The binder covers a patch of helix, loop and strand on the surface of a PadR-like family transcriptional regulator from Vulcanisaeta. It is a nanobody, and it makes contact mostly through its CDR3 loop. Every structure and binding outcome here comes from computation rather than measurement.

Target sequence: MSQKALNRLMIKLTKENLWIYIVKLLMERPMYGYEIAKEIRERFNIDITNVGVYVVLYKMERDGLLETFISNGSKMYRLRPDTIELWLRARDFISSILKQVFNCGVDCGPGKT

Starting binder: QVQLVESGGGSVQAGGSLRLSCAASGSSLSLFTMAWFRQAPGKGREGVAVIGSGTAYADAVKGRFTISQDNAKNTLYLQMNSLKPEDTAMYYCAAFVGRGSLSLNLEEVWYNYWGQGTQVTVSS

Predicted starting complex, target first:
């Protein structure tokens, strides 16, 4: 019932910032769009449609975070050089919030104060 | 902008050794998967060695070639021992933007950035 604020946070940190998960995937290898969509749902348990993932991929390409190329007749995605540094800055920002708000660093776990 | 410049190529007799270098600028090598490719006259470009969170080699060079990098010097190396005439090729340094641990791959299409190449010639 009264979980509205928590639900909003979870959406903001997953669906509305899908790029951080997409970068994580593409650091491992280039992928087709369908592979990215599959991995987002299976690895991170984010409930999003294929169309939703492709919208984010379009925005990321427009914003210069990734690029595309043709492999086996289909479009594959890979990162541009500056994207990893931006992603690491995002990690540092999230880590600082954990430290400042929840009195923990990278080792926040159940039962910690 | 990432730039890659190879050096250390040359001519040697079969059984000899060479060490190739690839100097990187514009970004740190520690952020990339790095590879050596080669192209013999009249043939396609083929993967030779890759280094990321681990290393992998083409079967034809295993035990003879060693890929390494020096992050302090931002430089990739290929130590080539027991060279054979079939190792004669233009050797290219390449970089993939990513540092994945699950799959080291020698597919040419993965790699964003390439050097201009350095020639290695092995005579019988």

Numbering is sequential along each chain and follows no antibody scheme. Each trial mutates the binder's CDR3 and is compared with the running best, initially the starting design. Mutations carry forward only where stated.

## Trial 1

Binder S101 has no lasting contact with the target. How would you characterise the impact of S to E at position 101 on the bound state?

The predicted bound state is essentially unaltered. Glutamate finds no partner either, which probably explains why its charge matters little.

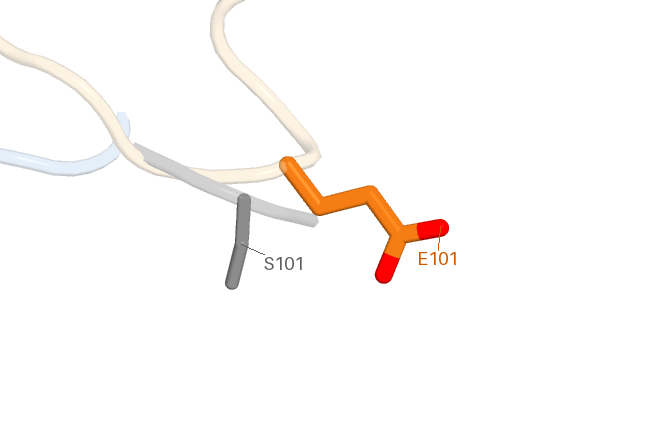
S to E at position 101, with the old side chain gray and the new one orange; target residues, blue in close-ups, are too distant to appear. These views use one predicted model apiece and draw its polar contacts as dashes; the discussion ignores those that don't recur across predictions.

## Trial 2

Binder G98 grazes target M27 and I84, while binder R99 shares a backbone hydrogen bond with M27. True or false: G to F at position 98 with R to T at position 99 weakens predicted binding.

True, it is predicted to be far weaker, with no reliable bound arrangement. A bulky ring may crowd the loop, but either mutation could be responsible.

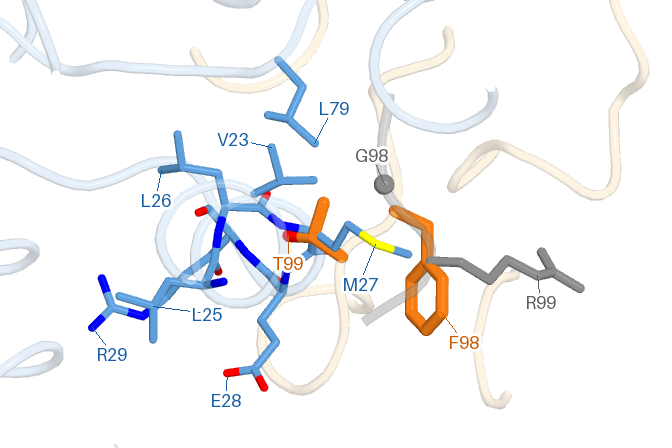
G to F at position 98 and R to T at position 99, overlaid on the earlier pose near target L26, M27 and E28.

## Trial 3

Binder F96 rests against target R29 and P30. Is F to Q at position 96 a neutral change for binding?

No, it is predicted to be highly detrimental, and the binder cannot be placed with confidence. A polar amide probably substitutes poorly for a nonpolar ring against proline and the arginine's carbon chain.

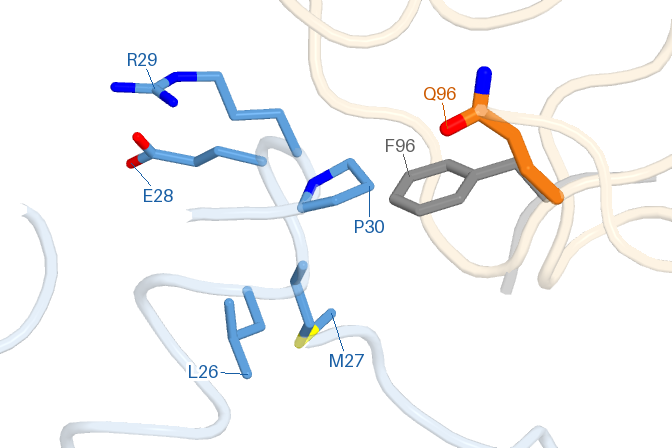
F to Q at position 96, beside target R29 and P30.

## Trial 4

Binder Y111 only brushes target R78. What is the impact of Y to V at position 111 on binding strength?

Computed binding strength decreases sharply, and no dependable pose emerges. So slight a contact does not explain this; the tyrosine may support the loop's own shape.

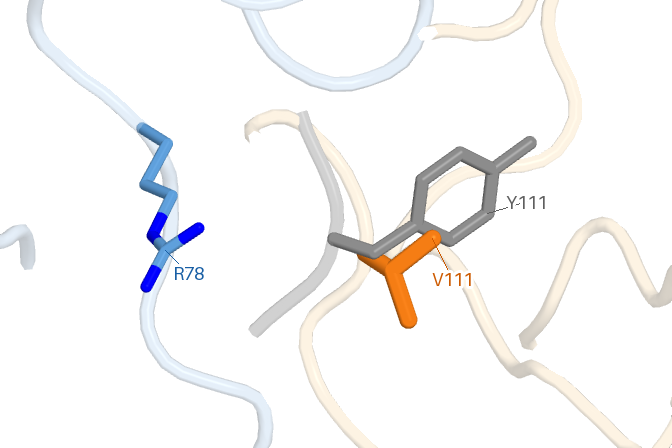
Y to V at position 111, near target R78.

## Trial 5

Binder N112 lies against target R78 and hydrogen-bonds to target E67 and the L79 backbone. After N to Y at position 112, does the binder bind more or less avidly?

Far less avidly, the prediction suggests, with no convincing complex. Tyrosine is probably too large for this polar niche.

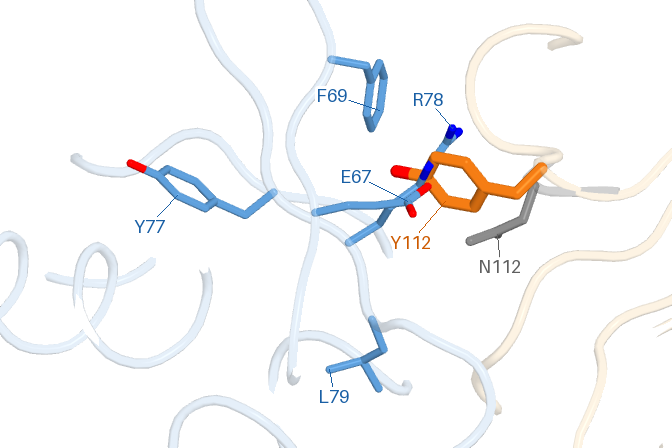
N to Y at position 112, overlaid on the earlier pose near target E67, R78 and L79.

## Trial 6

Binder G98 skims target M27 and I84, and binder Y111 skims target R78. Judge G to S at position 98 with Y to E at position 111: does binding drop?

Yes, predicted binding drops steeply, leaving the pose uncertain. Losing the tyrosine may be enough, as in trial 4, but neither mutation is tested alone.

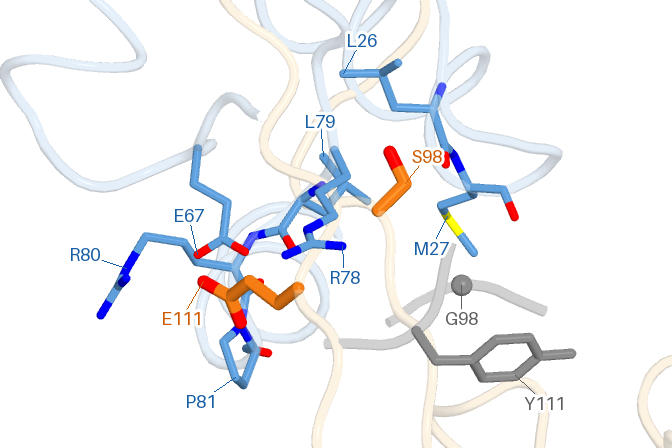
G to S at position 98 and Y to E at position 111, overlaid on the earlier pose near target M27 and R78.

## Trial 7

The ring of binder F96 covers target R29 and P30. How does F to D at position 96 affect the bound state?

The modelled bound state is greatly destabilised, with no trustworthy placement. Aspartate could in principle pair with arginine, but burying its charge and losing nonpolar contact probably cost more.

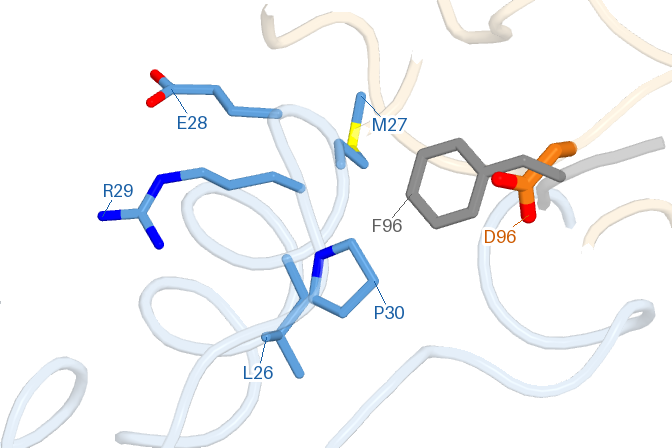
F to D at position 96, beside target E28, R29 and P30.

## Trial 8

Binder N112 contacts target E67, R78 and the L79 backbone. True or false: N to S at position 112 weakens predicted binding.

False; predicted binding barely shifts. Serine hydrogen-bonds to both E67 and R78, suggesting that a small polar side chain fits where tyrosine does not.

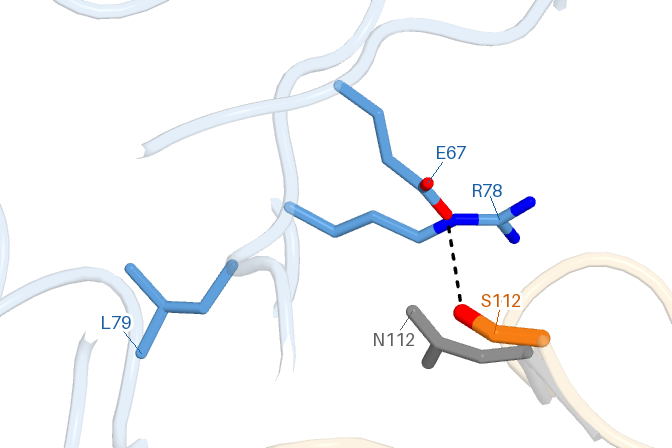
N to S at position 112, with target E67, R78 and L79.

## Trial 9

Binder F96 still leans on target R29 and P30. Is F to T at position 96 neutral as far as binding goes?

No, it is computed to be severely detrimental, and no reliable complex results. Threonine is probably too short and polar to replace the ring.

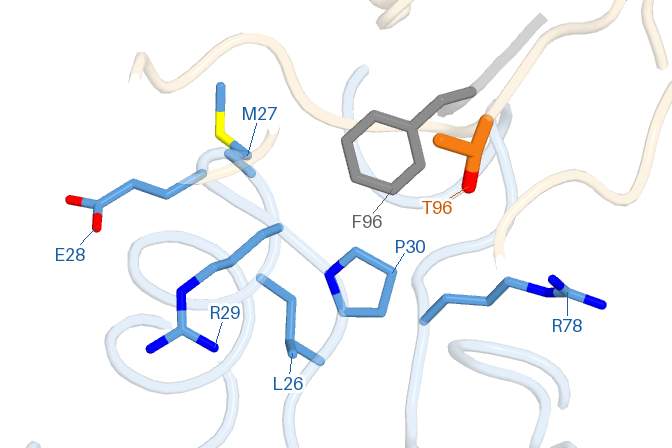
F to T at position 96, near target R29, P30 and R78.

## Trial 10

Binder F96 presses against target R29 and P30. What does F to L at position 96 do to binding strength?

Predicted binding strength increases, and this variant becomes the running best. L96 meets target P30 and R78. Binder W110 gains contact with target M76, while binder N112 loses its bond to the target's L79 backbone. Given the polar substitutions already tried, the position seems to need hydrophobic bulk, which need not be aromatic.

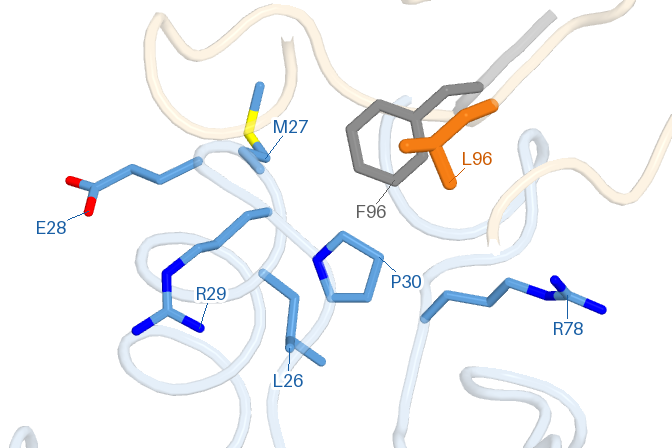
F to L at position 96, near target R29, P30 and R78.

## Trial 11

Binder G100 shares a backbone hydrogen bond with target M27. Binder W110 touches target R29, P30, F69 and M76, and its backbone bonds to R78. After G to S at position 100 and W to Y at position 110, is binding more or less avid?

Less avid, according to the prediction. S100 bonds to the target's E28 backbone instead, and Y110 loses R29 but keeps the other contacts. Either the smaller ring or the loss of glycine's flexibility could be the cause.

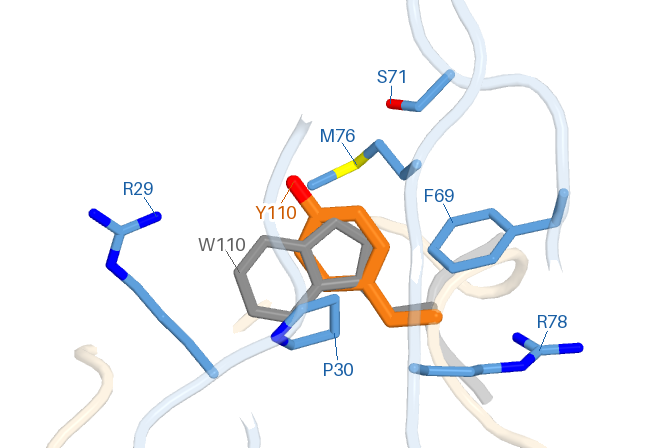
W to Y at position 110, among target R29, P30, F69 and M76.

## Trial 12

Binder L102 sits against target R29. Judge L to G at position 102: does binding drop?

No, predicted binding climbs, and the mutation joins the running best. The G102 backbone and binder S101 now hydrogen-bond to target E28, and binder S103 bonds to the E28 backbone, although binder L96 loses target R78. Glycine probably lets the loop settle around the glutamate.

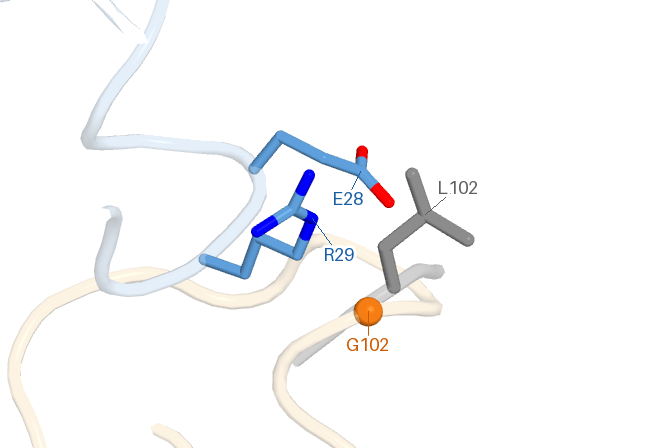
L to G at position 102, beside target E28 and R29.

## Trial 13

Binder S101 now bonds to target E28 through both backbone and side chain. How would you characterise the impact of S to E at position 101 on this bound state?

The computed bound state is about unaltered. E101 only grazes E28, and binder G102 loses its bond to it, so these particular bonds may contribute little.

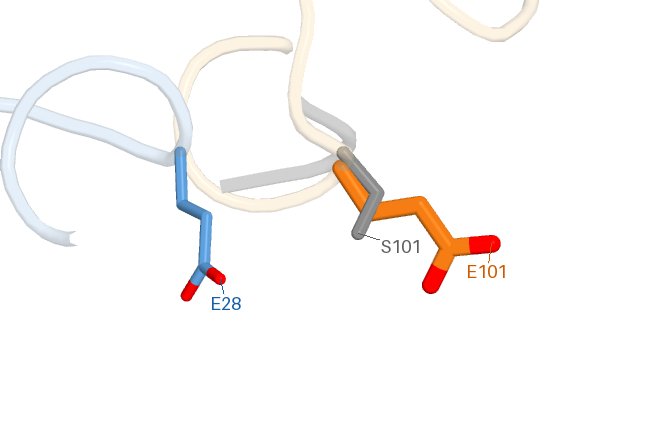
S to E at position 101, beside target E28.

## Trial 14

Binder Y113 lies against target P81. True or false: Y to F at position 113 weakens predicted binding.

False; predicted binding hardly moves. F113 keeps the contact, and binder V2 also touches P81. The ring apparently suffices without its hydroxyl.

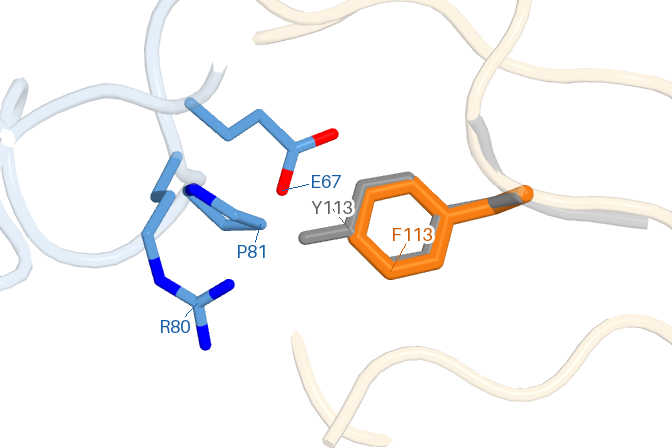
Y to F at position 113, near target R80 and P81.

## Trial 15

Binder G98 just reaches target M27, and binder S103 hydrogen-bonds to the target's E28 backbone. Is G to A at position 98 with S to A at position 103 a neutral change?

No, it is predicted to be beneficial, and both mutations enter the running best. Both alanines rest against target R29, binder G100 gains a backbone bond with E28, and binder V2 meets target P81. The methyl groups plausibly suit the arginine's carbon chain, though neither can be credited alone.

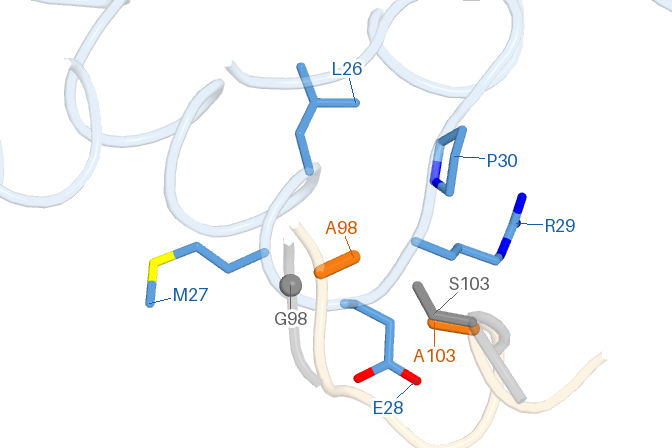
G to A at position 98 and S to A at position 103, near target M27, E28 and R29.

## Trial 16

Binder V109 touches target F69, and its backbone bonds to target R78. What is the impact of V to N at position 109 on binding strength?

Modelled binding strength is essentially unaffected. N109 loses F69 but keeps the backbone bond, suggesting that the side-chain contact is dispensable.

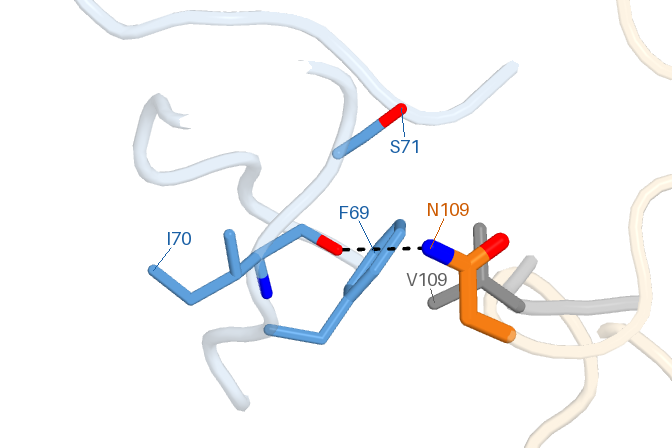
V to N at position 109, near target F69, I70 and S71.

## What the predictions favor

The overall best design comes from trial 15 and carries F to L at position 96, G to A at position 98, L to G at position 102 and S to A at position 103. It is predicted to bind far better than the start, with moderate confidence in its interface.

Final binder: QVQLVESGGGSVQAGGSLRLSCAASGSSLSLFTMAWFRQAPGKGREGVAVIGSGTAYADAVKGRFTISQDNAKNTLYLQMNSLKPEDTAMYYCAALVARGSGALNLEEVWYNYWGQGTQVTVSS

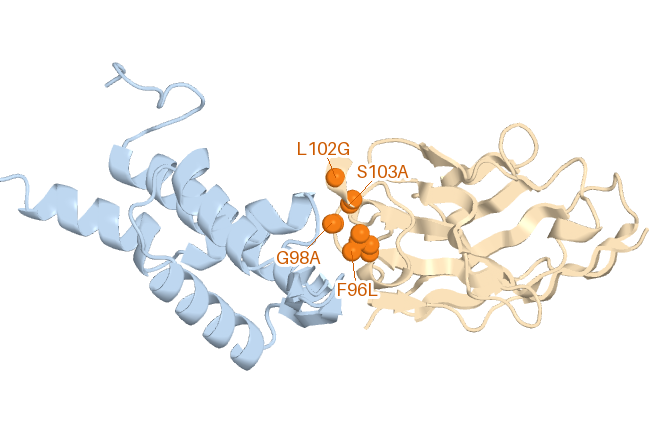
The final complex, with the target pale blue, the binder pale orange and the mutated side chains as orange spheres.

The predictions favor nonpolar cover for target R29 and P30: leucine at binder position 96 and alanines, tested together, at 98 and 103. Binder W110 spans target P30, F69 and M76, the unvaried binder V97 covers target L79, R80, P81 and I84, and either tyrosine or phenylalanine at binder position 113 suits P81.

They also favor glycine at binder position 102 and a small polar residue at 112, with backbone hydrogen bonds tying the loop to target M27, E28 and R78. Binder positions 101 and 109 tolerate the mutations tried. The changes to avoid are polar or charged residues at 96, a bulky ring at 112 and replacement of Y111, along with the pairings of F98 with T99 and S100 with Y110.